The target is a DUF1697 domain-containing protein from Subtercola.

Target sequence: MPQHVYVGLVRGINVGTANQVGMNDFRGVFETLGYTEVKTLLRSGNVVFSAAHPLTAADVAAIEKRFTQVAEFSAHFVILSGADFLEITDENPLLAVATDPSRLVVAYLPATSDARAALTSTSLTIPDPDSVSPDVLAVGPRAVYVWCPNGISKSTVPPSFWRQLGPAYTARNVNTAAKLAALVRARL

Starting minibinder sequence: GFSSLDVSGLSSEEVRRFASRLRAFFKRLVEFFEENPSLRGSPKLNFLYYLARIFARVLKIILAESDEAERRRMFRRFLEYAERFYDRFLRN

Predicted starting complex, target first:
């Protein structure tokens, strides 16, 4: 029977001195729950793994619970099927103009109806494109994309925009996204 | 893919002209939605409004590029990625 490939993303780990978790422990979260071919990438909370069945909301909750037990702090995970991850990553319209993939960002959201509805909601306030110059902000149906020509740390997209997406979105630059995409493609 | 337009066969002036015309189209679409805000009550039409704003912004960057070879490359990539982005919109 074919395995189901997934990408897991968590934000806010191993930044500075707080919220430290070792990569052996991070990988163990998934292995202990019975997932296979578990591969972490970097120390920022990226994992690719295989499951014997399509994941449900209960499976994501179990991953988060196990993570909390291991890490002794809680975090929200974005868990995406490999196919969804590839599509979201490949449909980035800013790839046309971004010259530095380390400064091009994809913000992934959980694969839930609430998260997707937030991106298409008429109540979502999207800044005027000129107001965030030189950054370019593109809101897609399943992710947000930002080109930051002066670097991510100097982004002009206001924090108020990001607050509208809730606590669970997780951003990665295109270099990291491309490495994850390669791991997914190798397993398909 | 986006096989109806072969950018490699266009002169530098033709690339600039097509990018400018396409940007003008998206700007008129943005103006249309701003004049008819009730249409933005539909999630699909609201997404199309923001997609048009994004595409107009990207084409502005392409048109501002002074290097002819780079402008051609950016426009070719824009057509490829815009097609994928729009196709995902239609499927969702």
């Amino acid at each position: 029977m074919p395995q189901h490939v997934y990408v897991g993303l968590v934000r806010g780990i191993n930044v500075g001195t707080a919220n430290q978790v070792g990569m052996n422990d991070f990988r163990g979260v998934f292995e202990t729950l019975g997932y296979t071919e578990v591969k972490t990438l970097l120390r920022s909370g990226n994992v690719v793994f295989s499951a014997a069945h399509p994941l449900t909301a209960a499976d994501v909750a179990a991953i988060e619970k196990r993570f909390t037990q291991v890490a002794e702090f809680s975090a929200h995970f974005v868990i995406l099927s490999g196919a969804d991850f590839l599509e979201i990553t490949d449909e980035n319209p800013l790839l046309a103009v971004a010259t530095d993939p380390s400064r091009l960002v994809v913000a992934y959201l959980p694969a839930t109806s609430d998260a997707r509805a937030a991106l298409t909601s008429t109540s979502l306030t999207i800044p005027d494109p000129d107001s965030v110059s030189p950054d370019v902000l593109a809101v897609g149906p399943r992710a947000v994309y930002v080109w930051c020509p002066n670097g991510i740390s100097k982004s002009t997209v206001p924090p108020s925009f990001w607050r509208q997406l809730g606590p669970a979105y997780t951003a990665r630059n295109v270099n990291t996204a491309a490495k994850l995409a390669a791991l997914v493609r190798a397993r398909l | 893919g986006f096989s109806s337009l072969d950018v490699s066969g266009l002169s530098s002036e033709e690339v600039r002209r097509f990018a400018s015309r396409l940007r003008a189209f998206f700007k008129r679409l943005v103006e249309f939605f701003e004049e008819n805000p009730s249409l933005r009550g539909s999630p699909k039409l609201n997404f199309l409004y923001y997609l048009a704003r994004i595409f107009a912004r990207v084409l502005k960057i392409i048109l501002a590029e002074s290097d002819e070879a780079e402008r051609r490359r950016m426009f070719r990539r824009f057509l490829e990625y815009a097609e994928r982005f729009y196709d995902r919109f239609l499927r969702n």

Every structure and binding effect described here is predicted by computation, not measured in a laboratory.

Problem: What does the swap Y81F, in the binder's fourth helix, do to the starting design?

Solution: It is predicted to be neutral, so the starting design remains the incumbent, the best so far. Tyrosine lies against target L95 and A96, while phenylalanine rests on target E91, N92 and P93. The ring changes neighbours at no evident cost, suggesting that its hydroxyl is dispensable.

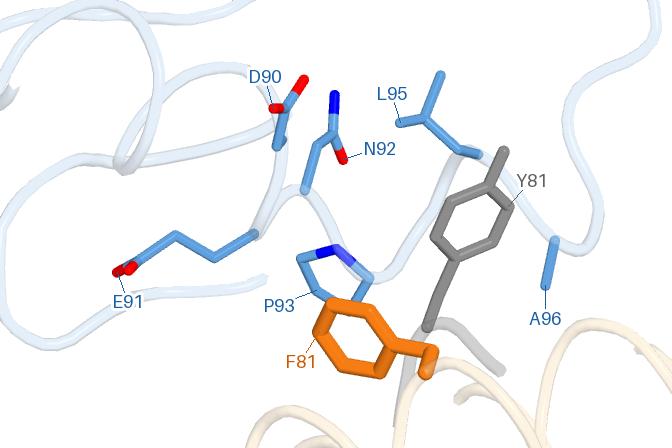
Y81F near target E91, P93 and L95, with the old side chain gray, the new one orange and target residues blue. These views use one predicted model apiece and draw its polar contacts as dashes; the text follows the consensus of the predictions, so the two can differ.

Problem: How does Y50Q+R57K+F78D+Y81F compare with the incumbent?

Solution: This variant is predicted to bind better, and all four swaps are carried forward. In the binder's third helix, K57 keeps arginine's contact with target V136 and adds a salt bridge to target D130 and a hydrogen bond to S133. Binder Q50 still meets target I126, position 78 still only grazes target A96, and F81 shifts as before, while binder F85 loses target E91. The lysine's polar contacts are a plausible source of the gain, but this step does not isolate them.

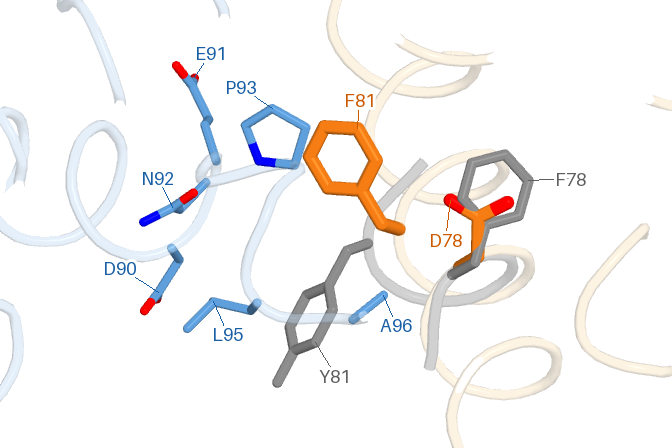
Y81F and F78D near target E91, P93 and A96.

Problem: What follows from Q50M, in the third helix?

Solution: The swap is predicted to weaken binding and is dropped. Methionine keeps target I126 and also reaches V139, but binder K57 loses its bonds to target D130 and S133. The added hydrophobic contact apparently does not repay the polar ones lost farther along the helix.

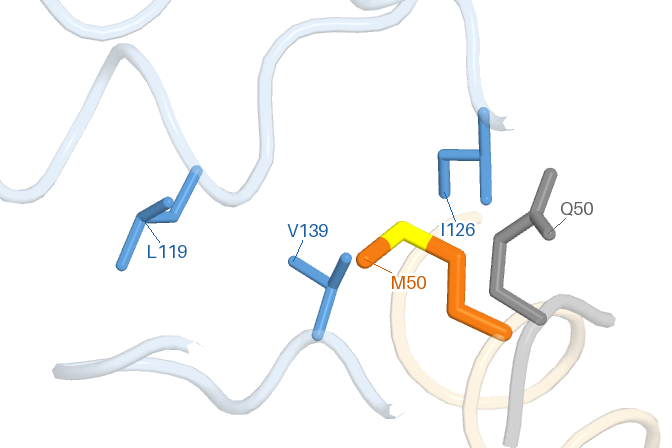
Q50M with target L119, I126 and V139.

Problem: How does the incumbent respond to P43G+I61V+E70W+R88Q?

Solution: The combination is predicted to be severely damaging and is discarded. In the incumbent, binder P43 touches target T122, binder I61 covers target V97, and binder E70 skims target T99. Binder R88 forms a salt bridge with target E91, though it also lies near the positive R142. The variant cannot be placed reliably on the target, so lost packing and lost charge pairing are only possible explanations.

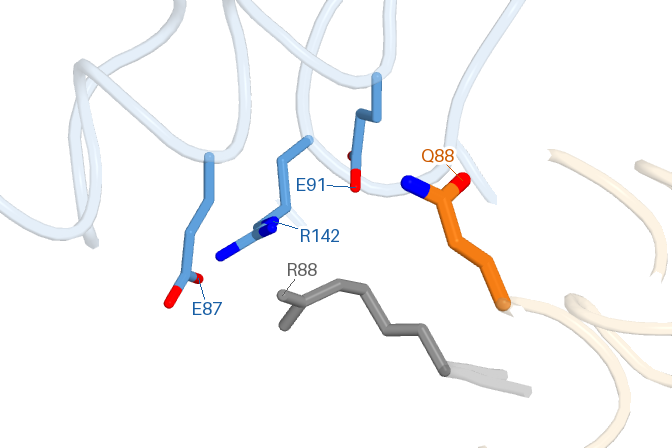
R88Q with target E87, E91 and R142.

Problem: What happens with R84K+R88K+F89Q, at the end of the fourth helix?

Solution: The variant is predicted to bind far worse, and the incumbent stays. Before the swaps, binder R84 brushes target D90, binder R88 pairs with target E91, and binder F89 lies against target E91 and P141. No dependable model of the new complex emerges. Both lysines preserve positive charge, so the arginines' shape or the phenylalanine's nonpolar face may matter.

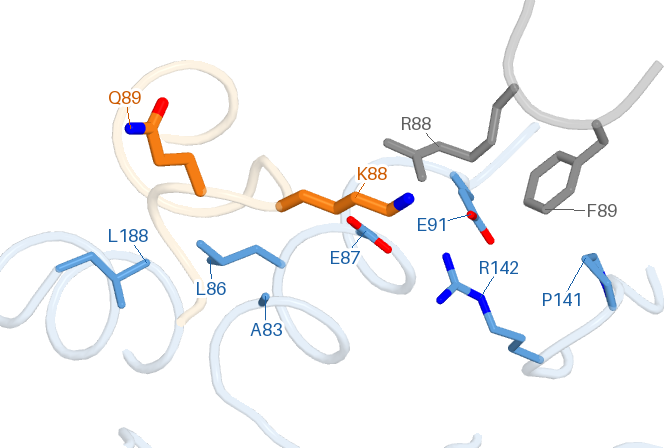
R88K and F89Q, laid onto the earlier design's pose, near target E91, P141 and R142.

Problem: What is the effect of Q50H+K57L+I62Q+R77K?

Solution: The set is predicted to be strongly deleterious and is not kept. Binder H50 trades target I126 for hydrogen bonds to the backbone of L119 and V139. Binder L57 touches target V136 and A138 but cannot bond to D130 or S133, although binder K60 now pairs with D130. Binder Q62 leaves target V97, and binder K77 keeps target A96 but loses L95. Neighbouring contacts shift too, and the new ones seemingly fail to replace the old.

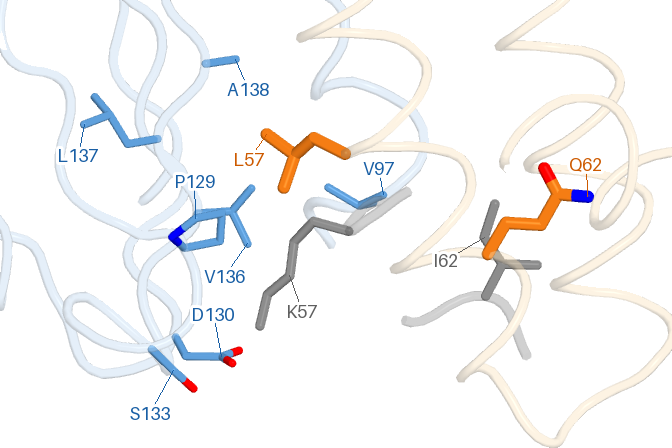
K57L and I62Q near target V97, D130, S133 and V136.

Problem: What does S42Y, in a binder loop, change?

Solution: It is predicted to be tolerated, with no gain to displace the incumbent. Serine and tyrosine alike make only glancing contact with target T122, and binder N46 loses its hold on that residue. A larger side chain seems to find little to grip at this edge.

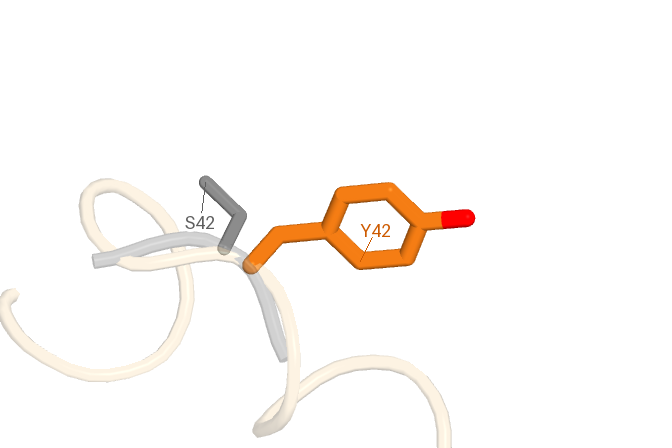
S42Y, with no target residue close enough to be drawn.

Problem: Where does F47R+I54D+D78S leave the design?

Solution: It is predicted to bind worse, so the incumbent holds. Binder F47 rests on target P141, which arginine hardly reaches. Binder D54 keeps target A138 and adds a hydrogen bond to the backbone of V139, while position 78 stays marginal. Other backbone bonds appear, but packing against target T122, I126 and P129 is lost. Putting charges on nonpolar contact sites may be the cost, though neither such swap is tested alone.

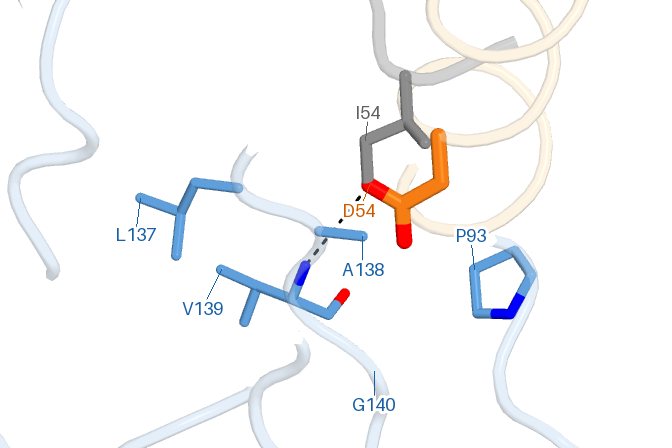
I54D near target P93, A138 and V139.

Problem: What comes of R53V+K57M+I62K, all in the third helix?

Solution: Together they are predicted to weaken binding greatly, and none is retained. Binder R53 and K57 form salt bridges with target D128 and D130 respectively, and binder I62 sits against target V97. The swaps remove both positive partners of this acidic loop and put a charge where a hydrophobic contact was. That mismatch is an inference, since the variant's placement is uncertain.

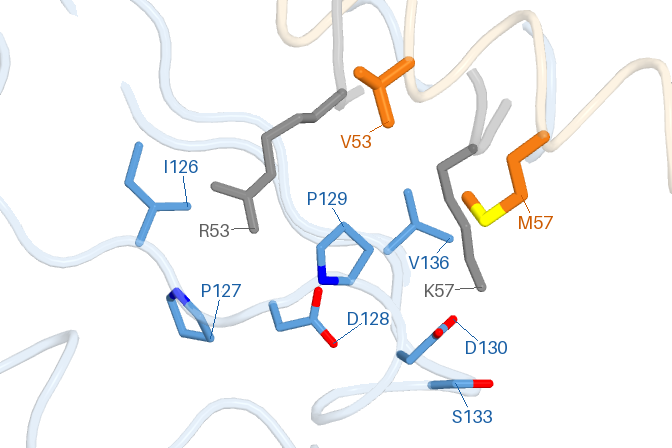
K57M and R53V near target D128, P129, D130 and S133.

Problem: How does N46H, early in the third helix, fare?

Solution: The swap is predicted to be neutral and is not adopted. Histidine meets target T122 just as asparagine does. Binder K57 loses its hydrogen bond to target S133, which suggests that this bond is not essential by itself.

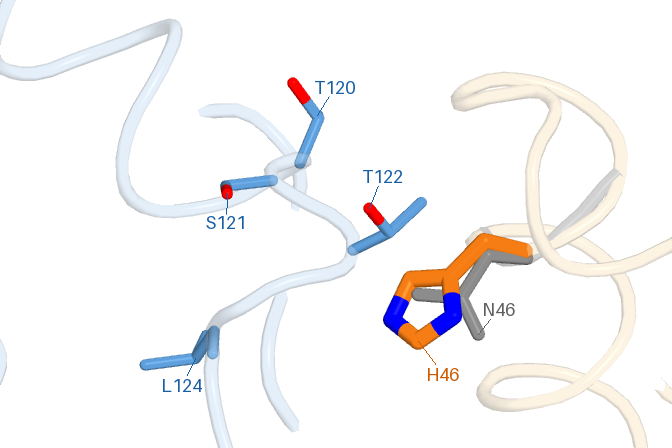
N46H near target T120, S121 and T122.

Problem: What does R40N+G41Q+F81R do?

Solution: It is predicted to be highly damaging, and the incumbent is unchanged. Binder R40 and G41, in the second helix, scarcely reach target T122, whereas binder F81 lies across target E91, N92 and P93. The variant has no trustworthy bound arrangement. Loss of the ring is a likely cause, although the other swaps could disturb the binder's fold.

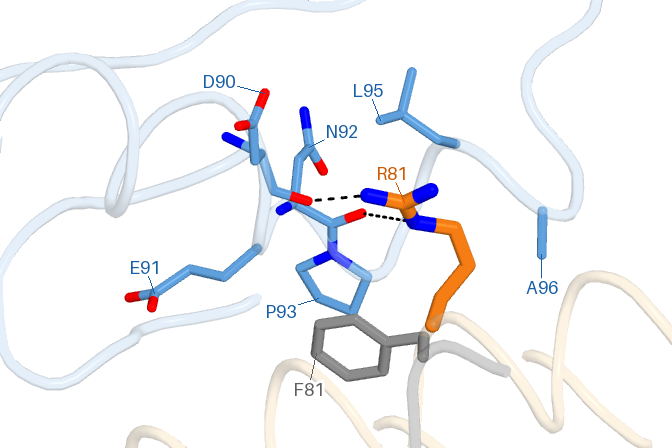
F81R near target E91, N92 and P93.

Problem: And what of F81S on its own?

Solution: This design is predicted to bind far worse and is set aside. The new complex cannot be modelled with confidence, but serine is probably too small to cover target E91, N92 and P93 as phenylalanine does. Here position 81 is isolated, and with tyrosine and phenylalanine performing alike, the evidence points to a need for a large ring.

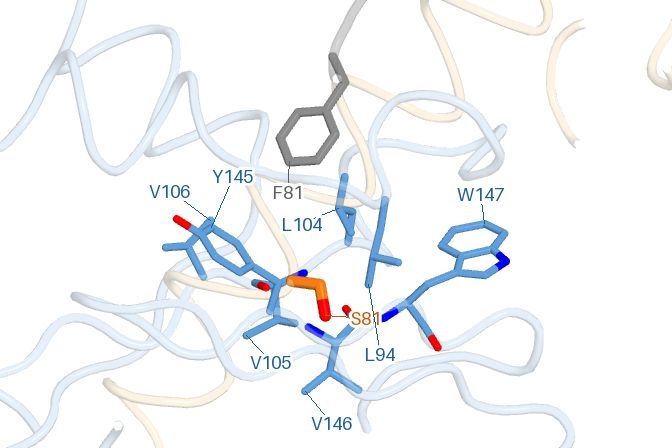
F81S, laid onto the earlier design's pose, with target residues including L94, V105 and W147.

Problem: How does E70V+M74E+F89H, in the fourth helix, perform?

Solution: The trio is predicted to be very deleterious and is rejected. Binder E70 is peripheral, near target T99, but binder M74 lies on target A96 and V97, and binder F89 on target E91 and P141. The new contacts cannot be read reliably. A charge beside alanine and valine could be costly, as could a more polar ring beside proline.

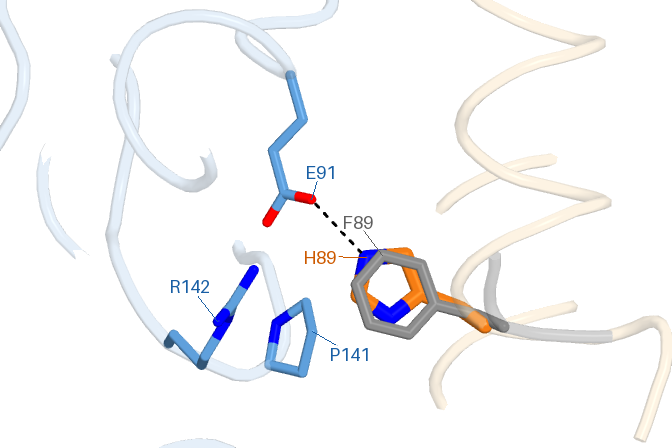
F89H with target E91, P141 and R142.

Problem: What results from F47Y+R53M+F81G?

Solution: These swaps are predicted to weaken binding sharply and go no further. Binder Y47 extends its contact from target P141 to T120 and G140. However, binder M53 gives up target D128 and P129, binder G81 has no lasting contact, and binder K57 loses its bond to target S133. The result fits the earlier cost of removing the ring at 81, so it says little about tyrosine at 47.

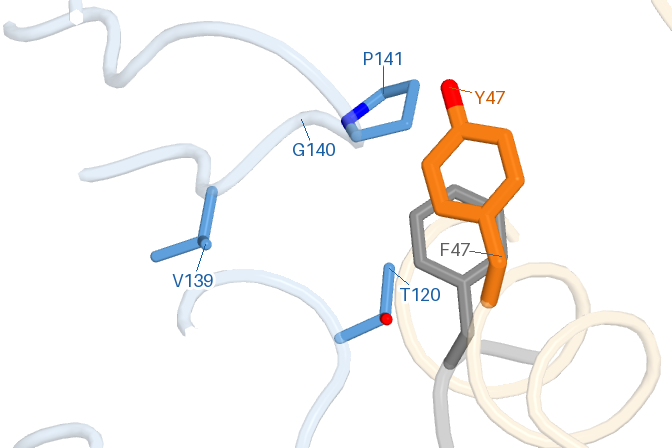
F47Y near target T120, G140 and P141.

Problem: What does R77Q, in the fourth helix, bring?

Solution: It is predicted to be beneficial, and the variant becomes the incumbent. Arginine touches target L95 and A96 and donates a hydrogen bond to the L95 backbone, while glutamine keeps only A96. The contacts do not explain the gain. Perhaps a shorter, uncharged side chain sits more easily beside this nonpolar stretch.

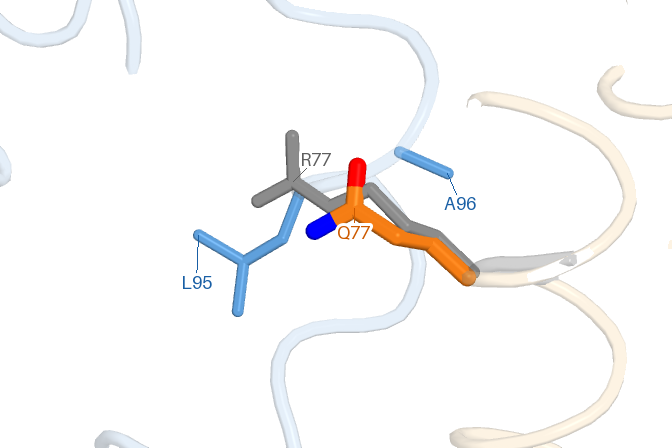
R77Q with target L95 and A96.

Problem: How does G9A+R53K+I54V measure up to the new incumbent?

Solution: The combination is predicted to strengthen binding and is carried forward. Binder position 9 lies in a loop with no regular target contact before or after. Binder K53 preserves the salt bridge to target D128 and the contact with P129, and binder V54 keeps target A138 while releasing P93. The charge and hydrophobic character of the interface are conserved, but nothing in the contacts accounts for the improvement.

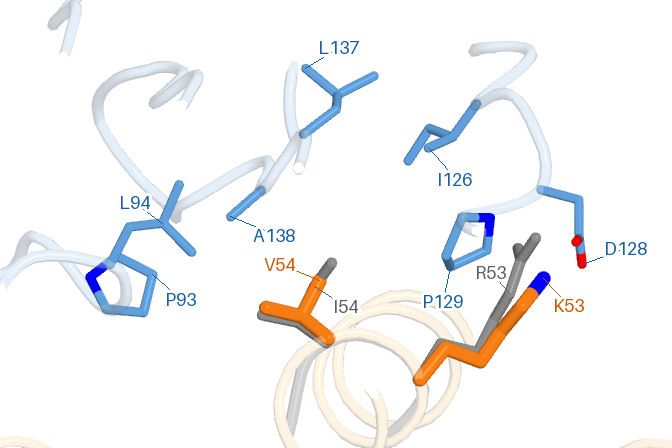
I54V and R53K near target P93, D128, P129 and A138.

Problem: What is the outcome of L51S+A52S+D78F?

Solution: The set is predicted to be advantageous and gives the next incumbent. Binder positions 51 and 52 make no stable target contact in either form, and F78, the starting residue restored, only brushes target A96. Elsewhere, binder Q77 gains target L95, and binder R88 loses target E87. The benefit may be indirect, through how the helices sit together, and no single swap can be credited.

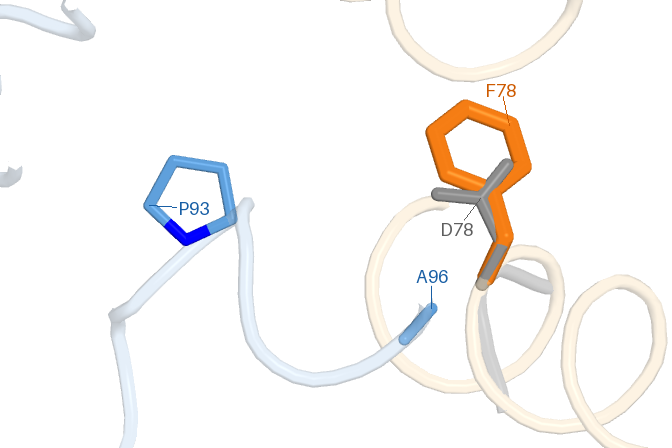
D78F with target P93 and A96.

Problem: What difference does S11T+N36H+Q50E make?

Solution: The swaps are predicted to be neutral overall, and the incumbent stands. Binder loop positions 11 and 36 remain without consistent target contact. Binder E50 touches target I126 as glutamine does, while binder K53 loses its salt bridge to target D128. The new acid may compete for that lysine, though without an evident net cost.

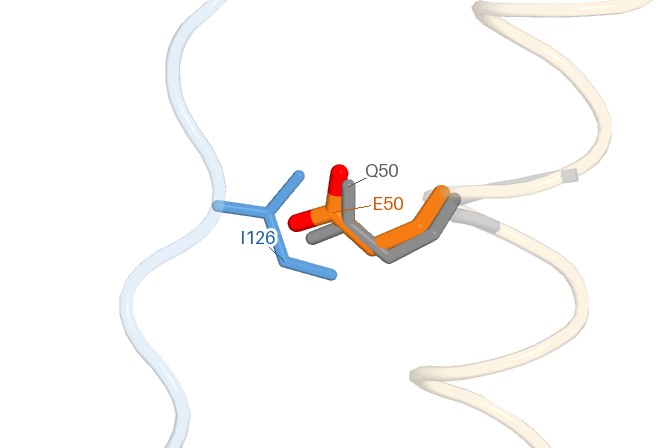
Q50E with target I126.

The best design overall carries G9A+Y50Q+L51S+A52S+R53K+I54V+R57K+R77Q+Y81F. It is predicted to bind far better than the starting design, and its interface is modelled with confidence.

Final sequence: GFSSLDVSALSSEEVRRFASRLRAFFKRLVEFFEENPSLRGSPKLNFLYQSSKVFAKVLKIILAESDEAERRRMFRQFLEFAERFYDRFLRN

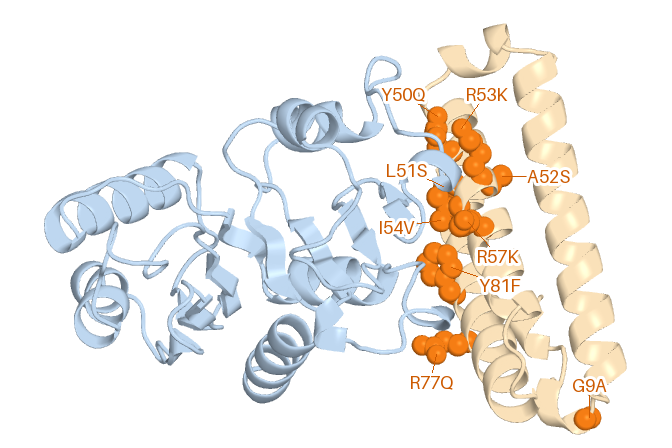
The whole final complex, with the target pale blue, the binder pale orange and side chains that differ from the start as orange spheres.

For this target, the predictions favor a binder that makes its contacts through the third and fourth helices. The clearest preference is an aromatic ring at binder position 81, against target E91, N92 and P93. A second single swap supports glutamine over arginine at 77, beside target L95 and A96, and another supports glutamine over methionine at 50, on target I126.

Evidence from combined swaps favors lysines at binder 53 and 57, facing target D128 and D130, and arginines at binder 84 and 88, for the backbone of target D90 and the side chain of E91. It also favors nonpolar binder residues: phenylalanine at 47 on target G140 and P141, valine at 54 on target A138, and isoleucines at 61 and 62 on target V97.

The predictions argue against shrinking the ring at 81 and, less directly, against removing the positive charges opposite the acidic loop, or putting polar or charged residues at binder 47, 54, 62, 74 and 89. The edge positions 42 and 46 accept the swaps tried there without a predicted gain.